A helical minibinder against glycine cleavage system H protein

The target was the H protein of the glycine cleavage system from Bacilli, a small lipoyl-bearing carrier that shuttles intermediates between the enzymes of glycine breakdown. The site combined strand, loop and helical residues, with hydrophobic side chains set among many acidic ones.

Target sequence: MSEIRENLVYSDDHEWALKVEGNVVRVGISDHAQCQLGDIVFVELPEAGAAVSAGDSIGTIESVKTVSELYSPVSGTITKVNNSLEDQPELVNGEPYDGGWIIEVEVEGELEEALGKLLTAESYRAKVD

Starting binder, 74 residues: SRERERQLRQMIEDAIIALNKVPILHAKYKRRKAESGDGYIRRMAQIVVKQLERIFARLHVELPQLIAELRRVQ

This is the structural model for those sequences.
Amino acid sequence: MSEIRENLVYSDDHEWALKVEGNVVRVGISDHAQCQLGDIVFVELPEAGAAVSAGDSIGTIESVKTVSELYSPVSGTITKVNNSLEDQPELVNGEPYDGGWIIEVEVEGELEEALGKLLTAESYRAKVD
Amino acid sequence: SRERERQLRQMIEDAIIALNKVPILHAKYKRRKAESGDGYIRRMAQIVVKQLERIFARLHVELPQLIAELRRVQ
């Protein structure tokens, strides 16, 4: 059905997290979530430098069907936002795990502990099947 | 198969929902563009308007194709 990448961890709100370097993770929404939203026309991005806690709203995604909140799966400081989504919000639909990434967060505390609180790909598949 | 038939019915339903919603969103963002004095807001609203026009055109082509495919698997 929808694609689930085995090397990611997932939140209950359908955000994925990927360690990219050091204590930094990249965050986006899953293929399941983009399918449920339909065609995305606008992404409200947060500011780089903002502090966030796990579960905080960090922005919104507006699709042709609905408006949805985007949540951070981890606590830390937003170090990077994907500014390409301002002009190409459809990247979230077409490349949810690649060009459609949304933020990067420098995780507060131990990275492996923070990621360990999230769902494995197997647990996430059970949730969305 | 039964699973493919269910998938196609869902895709058709989603396309119909989107086709009904797109004109409403189009009007919303055209109004936002026309009424805003903020250049950034006007630019973002115009990007959304263009996206909605592209989506509308695409869905008009796709919906008949989905219906035809559903008929073939029934």
């Amino acid at each position: 059905m929808s694609e689930i990448r085995e090397n990611l961890v997932y939140s209950d709100d359908h955000e994925w997290a990927l360690k990219v370097e050091g204590n930094v993770v990249r965050v986006g929404i899953s293929d399941h979530a983009q399918c449920q939203l339909g065609d995305i026309v606008f992404v409200e991005l947060p500011e780089a430098g903002a502090a966030v806690s796990a579960g905080d709203s960090i922005g919104t995604i507006e699709s042709v069907k609905t408006v949805s909140e985007l949540y951070s799966p981890v606590s830390g400081t937003i170090t990077k936002v994907n500014n390409s989504l301002e002009d190409q919000p459809e990247l979230v639909n077409g490349e949810p795990y690649d060009g459609g990434w949304i933020i990067e967060v420098e995780v507060e505390g131990e990275l492996e502990e923070a990621l360990g609180k999230l769902l494995t790909a197997e647990s996430y598949r059970a949730k969305v099947d | 198969s039964r699973e493919r038939e269910r998938q196609l019915r869902q895709m058709i339903e989603d396309a119909i929902i989107a086709l009904n919603k797109v004109p409403i969103l189009h009007a919303k963002y055209k109004r936002r563009k026309a009424e805003s004095g903020d250049g950034y807001i006007r630019r973002m609203a115009q990007i959304v308007v263009k996206q909605l026009e592209r989506i509308f055109a695409r869905l008009h082509v796709e919906l008949p194709q989905l219906i035809a495919e559903l008929r073939r698997v029934q």

On the target, the site took in Val41 to Glu44, Glu62 and Ser63 in strands, Asp39, Ile40, Val64 and Lys65 in loops, and the helical Glu86, Asp87, Pro89 and Glu90. The binder faced it with its first two helices. All structures, and all judgments of whether a change strengthened, weakened or preserved binding, were computed rather than measured. Each mutant was made from the best design so far, called the baseline, and ranked against it.

Tyr29→Arg replaced a tyrosine in the binder's first helix that lay against target Glu62 and hydrogen-bonded to it. Predicted engagement of the target waned sharply. The mutant could not be placed reliably on the site. Arginine might seem a natural partner for glutamate, but its charge apparently could not substitute for a flat ring bearing a well-placed hydroxyl.

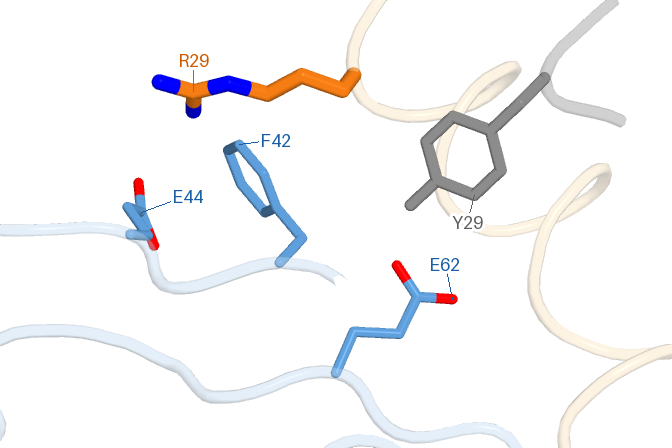
Binder Tyr29→Arg laid onto the baseline pose, with the old side chain in gray, the new one in orange, and target Phe42, Glu44 and Glu62 in blue. Only one of the repeated predictions is pictured each time, with dashes for its possible hydrogen bonds; the text counts only contacts that most of the models share.

Leu52→Trp, in the binder's second helix, enlarged a residue that rested on target Val41. The replacement probably impaired binding. No dependable model of the complex emerged, and the indole may have been too bulky for the space beside the valine.

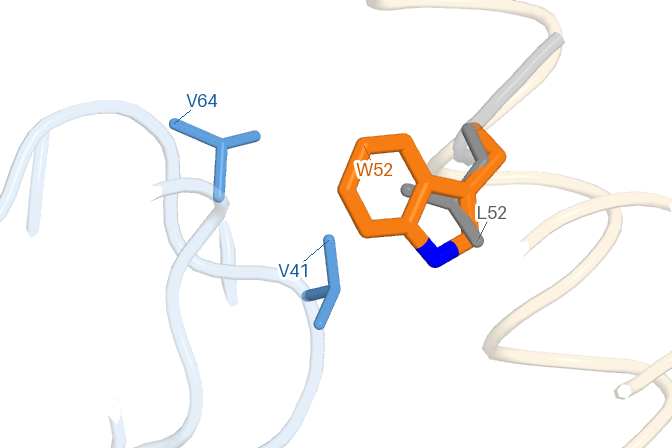
Binder Leu52→Trp with target Val41 and Val64.

Arg6→Glu reversed a charge early in the binder's first helix, where the arginine had no lasting contact with the target. Mutant and baseline were predicted to bind about equally, and the baseline was kept. The glutamate found no steady partner either, as would suit a position outside the interface. Binder Lys21 gained a hydrogen bond to the backbone of target Lys65, without evident benefit.

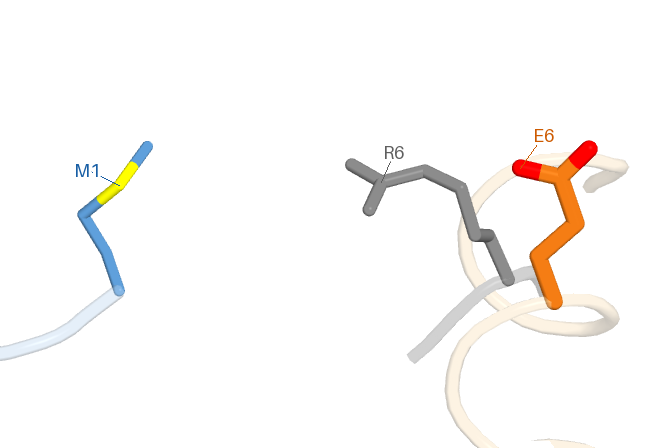
Binder Arg6→Glu with target Met1.

Leu25→Trp and Leu52→Ile were made together. Leu25, in the binder's first helix, grazed target Glu62, Ser63 and Val64, while Leu52 sat on target Val41. Computed binding was far worse than the baseline's, and the bound arrangement was uncertain. Crowding by tryptophan or a poor fit of the β-branched isoleucine could have been responsible, but the two effects were not separated.

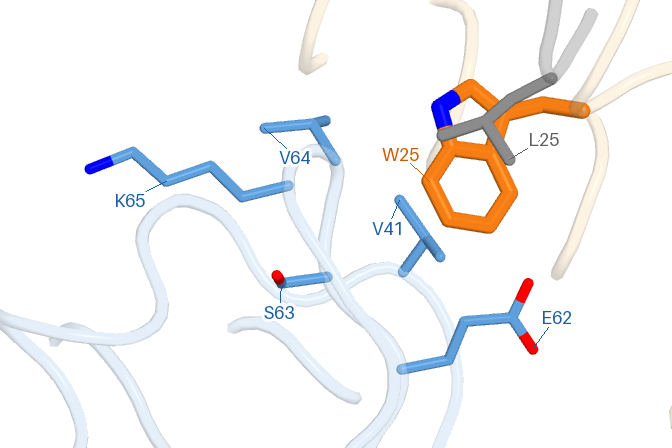
Binder Leu25→Trp with target Val41, Glu62, Ser63, Val64 and Lys65.

Asp14→Thr removed a carboxylate in the binder's first helix that formed a salt bridge with target Lys65. Modelled engagement weakened. Threonine still touched the lysine, and binder Lys21 gained a hydrogen bond to its backbone, but these contacts seemingly did not repay the loss of the charge pair.

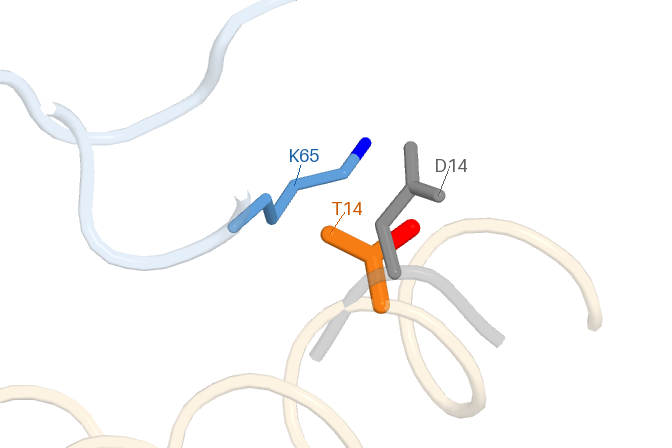
Binder Asp14→Thr with target Lys65.

Val48→Tyr put an aromatic ring in the binder's second helix, where valine had nestled against target Val41 and Phe42. The replacement was predicted to impair binding. The mutant had no trustworthy placement, possibly because the ring held the helix away from this hydrophobic stretch of strand.

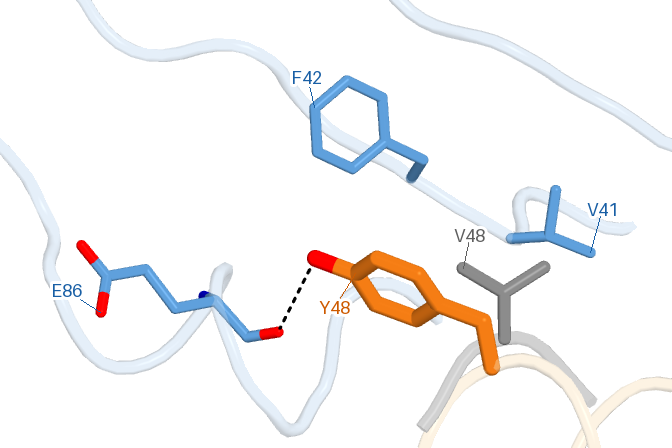
Binder Val48→Tyr with target Val41, Phe42 and Glu86.

Glu3→Val was paired with Arg58→Lys. Glu3, near the binder's amino terminus, had no steady target partner, whereas Arg58 in the second helix formed a salt bridge with target Asp39. Against the baseline, this mutant was predicted to bind much more weakly. Its contacts could not be assigned. Lysine keeps the charge but lacks arginine's reach and forked hydrogen bonding, which may have mattered, although the valine could also have contributed.

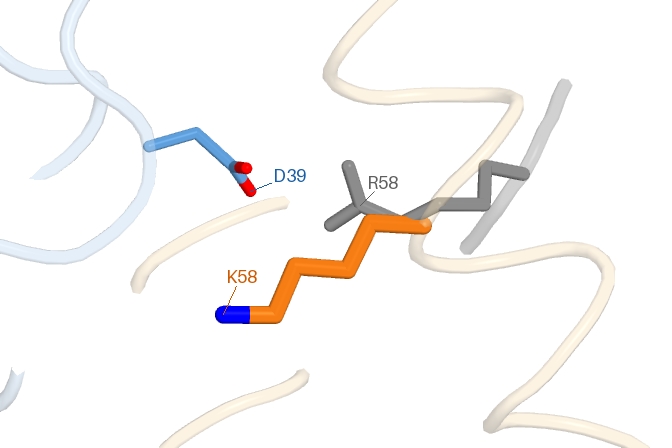
Binder Arg58→Lys laid onto the baseline pose, with target Asp39.

Ile47→Arg and Ile55→Lys placed positive charges along the binder's second helix. Ile47 had leaned on target Asp87, and Ile55 on target Asp39 and Val64. Predicted binding fell far below that of the baseline, with no well-defined complex. Acidic neighbours might have been expected to welcome both replacements, so the result suggested that at least one position depended on compact, nonpolar packing.

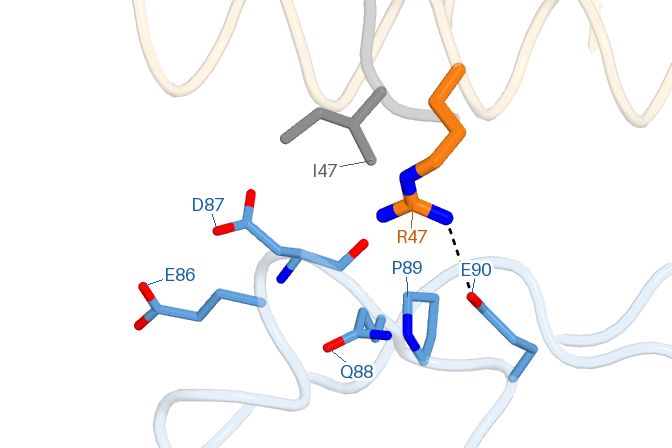
Binder Ile47→Arg with target Glu86, Asp87, Gln88, Pro89 and Glu90.

Arg43→Leu and Arg58→Ile exchanged charges on the same binder helix for hydrophobic side chains. Arg43 had no persistent target contact, and Arg58 was paired with target Asp39. Computed engagement declined, and the mutant's position on the target was unresolved. Isoleucine cannot form the salt bridge, which offered a likely explanation, though neither replacement was tested alone.

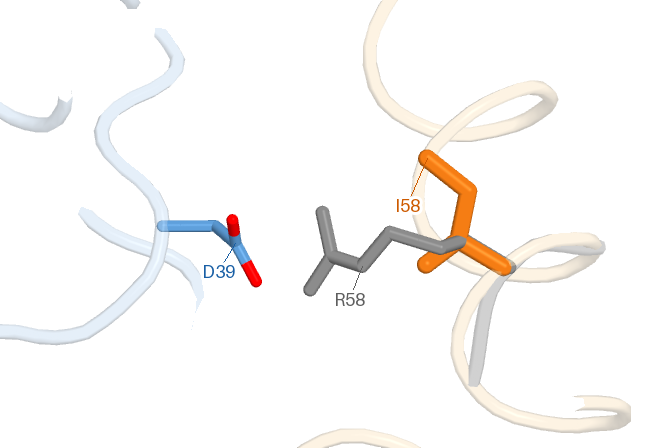
Binder Arg58→Ile laid onto the baseline pose, with target Asp39.

Leu25→Glu and Tyr40→Arg changed a lightly engaged residue on each of the two binder helices. Leu25 brushed target Glu62, Ser63 and Val64, and Tyr40 just reached target Glu86. Together the replacements were predicted to improve binding, and this mutant became the baseline.

The contacts did not explain the gain. Glu25 sat near the like charge of target Glu62, and Arg40 had no steady partner. Binder Gln51 gained contact with target Val41, but binder Asp14 and Lys28 lost their salt bridges to target Lys65 and Glu62, and binder Ala18 drew back from target Val64. Arginine may have offered a diffuse attraction to the acidic surface, but neither replacement could be credited individually.

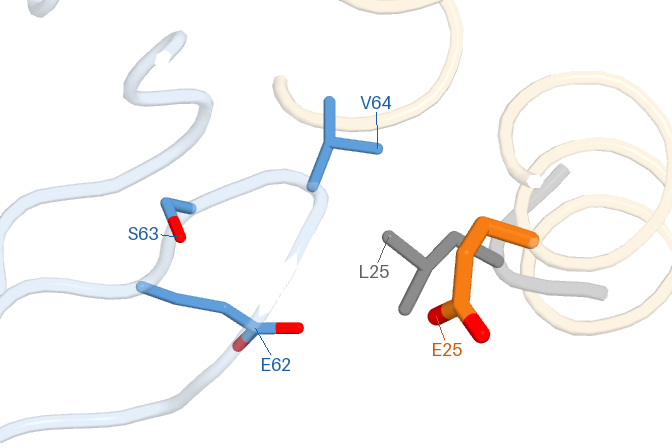
Binder Leu25→Glu with target Glu62, Ser63 and Val64.

Val22→Phe and Gln51→Val were made on this new baseline. Binder Val22 lay against target Val64, while binder Gln51 touched target Val41 and Pro89 and hydrogen-bonded to Glu90. The mutant was computed to bind far more weakly than the baseline and could not be positioned with confidence. Phenylalanine may have overfilled a close contact, and valine could not supply the glutamine's side-chain hydrogen bond. Either or both might account for the loss.

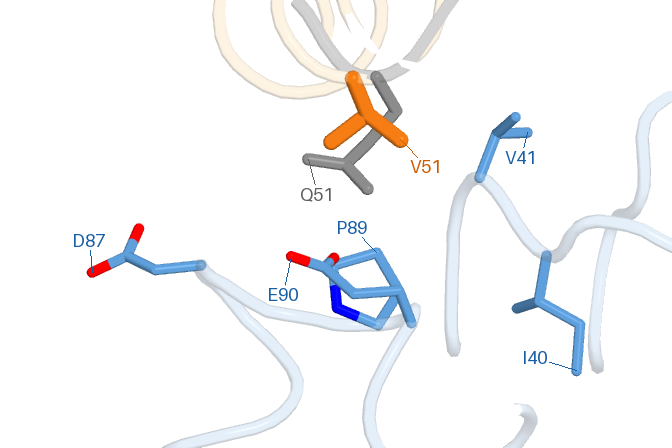
Binder Gln51→Val with target Ile40, Val41, Asp87, Pro89 and Glu90.

Arg54→Ile and Ile55→Pro altered neighbours in the binder's second helix. In the baseline, Arg54 formed a salt bridge with target Glu90 and Ile55 rested on target Asp39. Expected binding was much worse than the baseline's, and no reliable complex was obtained. Isoleucine removed a charge, and proline, which lacks a backbone amide hydrogen, may well have distorted the helix. Their separate shares were unknown.

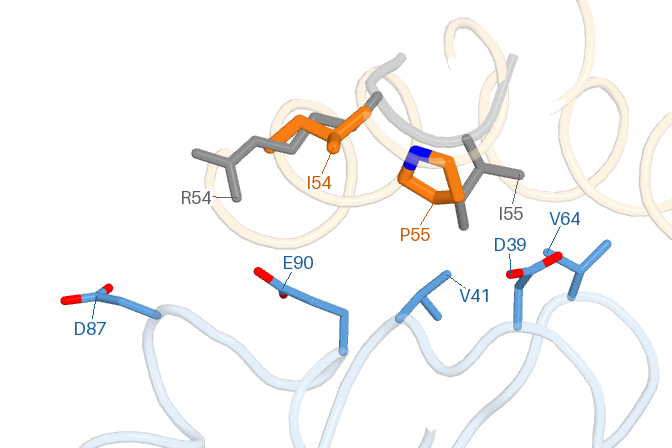
Binder Arg54→Ile and Ile55→Pro laid onto the baseline pose, with target Asp39, Val41, Val64, Asp87 and Glu90.

Ala18→Tyr came with Arg54→Lys. Binder Ala18 only skimmed target Val64, and binder Arg54 was paired with target Glu90. Predicted engagement waned. The tyrosine settled against target Asp39 and Lys65, while the lysine made only glancing contact with target Asp87 and Glu90. The lost salt bridge may have outweighed the added packing, or the ring itself may have suited these charged loops poorly.

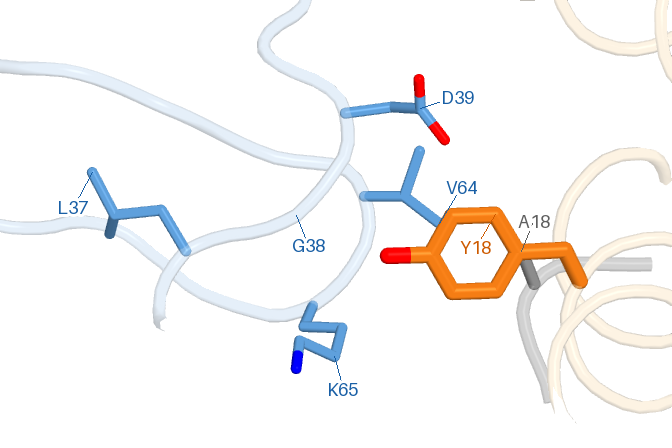
Binder Ala18→Tyr with target Leu37, Gly38, Asp39, Val64 and Lys65.

Val48→Ala shortened the binder side chain that met target Val41 and Phe42. The replacement was predicted to improve binding and was carried into the baseline. Alanine kept the contact with Val41 alone. Binder Ile17 and Lys21 now lay against target Lys65, with Lys21 also hydrogen-bonding to its backbone, while binder Gln51 lost contact with target Pro89. Taken with the earlier tyrosine mutant, this suggested that a small residue here let the binder seat more comfortably. Alanine's greater helix propensity may also have helped.

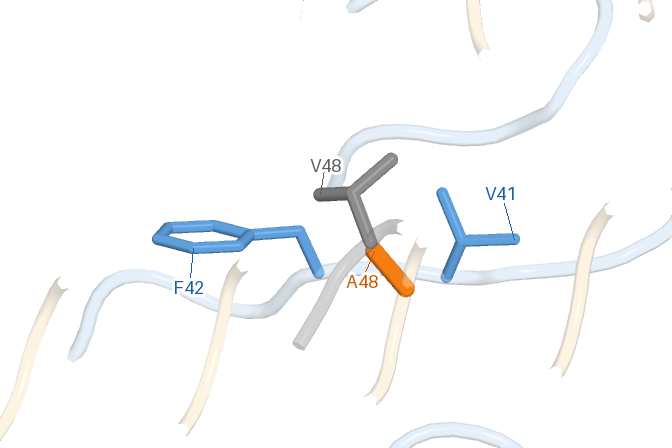
Binder Val48→Ala with target Val41 and Phe42.

Arg58→Lys was then made alone, at the binder's salt bridge to target Asp39. Set against the baseline, the mutant was predicted to bind more weakly. Lysine still formed the bridge, although binder Ile17 lost its contact with target Lys65. Charge alone therefore seemed insufficient, and the guanidinium group probably offered better geometry for the carboxylate.

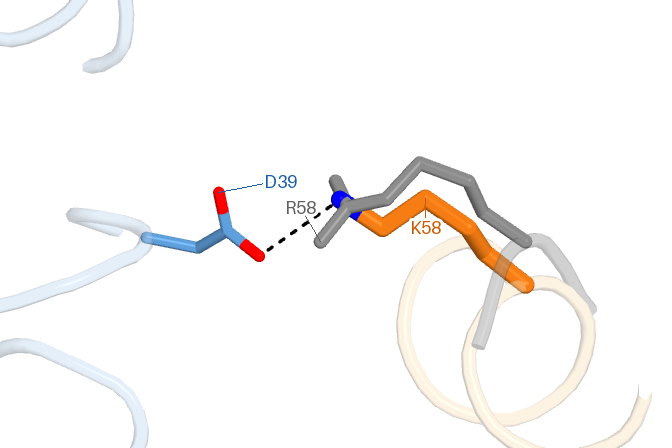
Binder Arg58→Lys with target Asp39.

Glu25→Leu returned the starting residue to a binder position where glutamate now rested on target Val64. Modelled binding was better than that of the baseline, and the replacement was kept. Leucine lay against both target Glu62 and Val64. Binder Ala18 regained target Val64, binder Tyr29 shifted its packing from target Val41 to Glu62, and binder Lys21 lost its contacts with target Lys65. Leucine likely covered the valine better while removing a negative charge near Glu62. This hinted that Arg40 had driven the earlier paired gain, though the background had since changed at position 48.

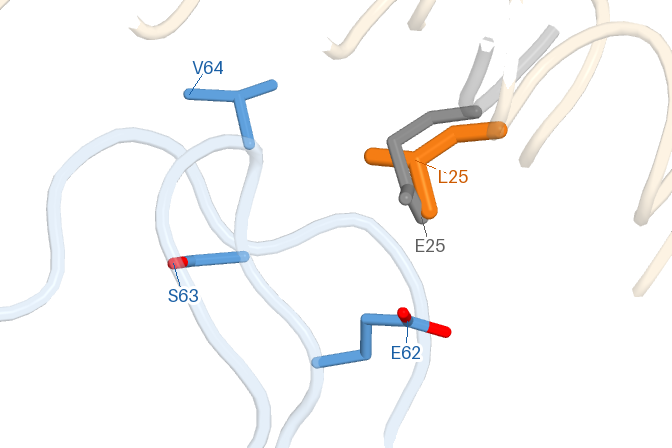
Binder Glu25→Leu with target Glu62, Ser63 and Val64.

That mutant was the best of the series. It differed from the start only by Tyr40→Arg and Val48→Ala, yet ranked far higher in predicted binding, and its interface was modelled with confidence.

Final binder sequence: SRERERQLRQMIEDAIIALNKVPILHAKYKRRKAESGDGRIRRMAQIAVKQLERIFARLHVELPQLIAELRRVQ

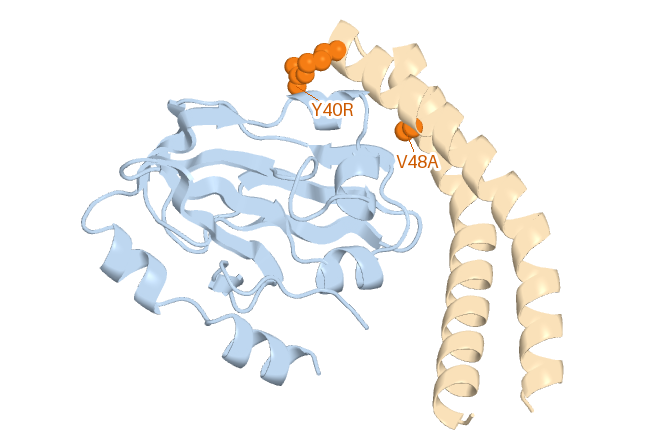
The whole final complex, with the target in pale blue, the binder in pale orange, and the side chains from Tyr40→Arg and Val48→Ala as orange spheres.

Overall, the predictions favored a closely fitted nonpolar centre. Binder Ala48 and Leu52 met target Val41, binder Met44 met target Phe42, and binder Ala18, Val22, Leu25 and Ile55 gathered around target Val64. Binder Ile17 and Ile47 extended the packing to target Lys65 and Asp87. Single replacements supported alanine over larger residues at position 48, leucine over glutamate at 25, and leucine over tryptophan at 52.

Around that centre, they favored polar side chains matched to their partners in shape as well as charge. The best supported were binder Tyr29 with target Glu62, binder Asp14 with target Lys65, and arginine rather than lysine at binder position 58 with target Asp39. The final model also joined binder Lys28, Arg32, Arg40 and Gln51 to target Glu62, Glu44, Glu86 and Glu90 respectively, and binder Arg43 to target Glu86 and Asp87, though none of these binder residues was tested alone.

The predictions argued against large aromatics at binder positions 48 and 52. On the less certain evidence of paired replacements, they also disfavored aromatics at 18, 22 and 25, proline within the second helix, and basic residues in place of Ile47 and Ile55. Acidic as this site was, positive charge appeared to suit the edges of the interface, with small or aliphatic side chains kept in the middle.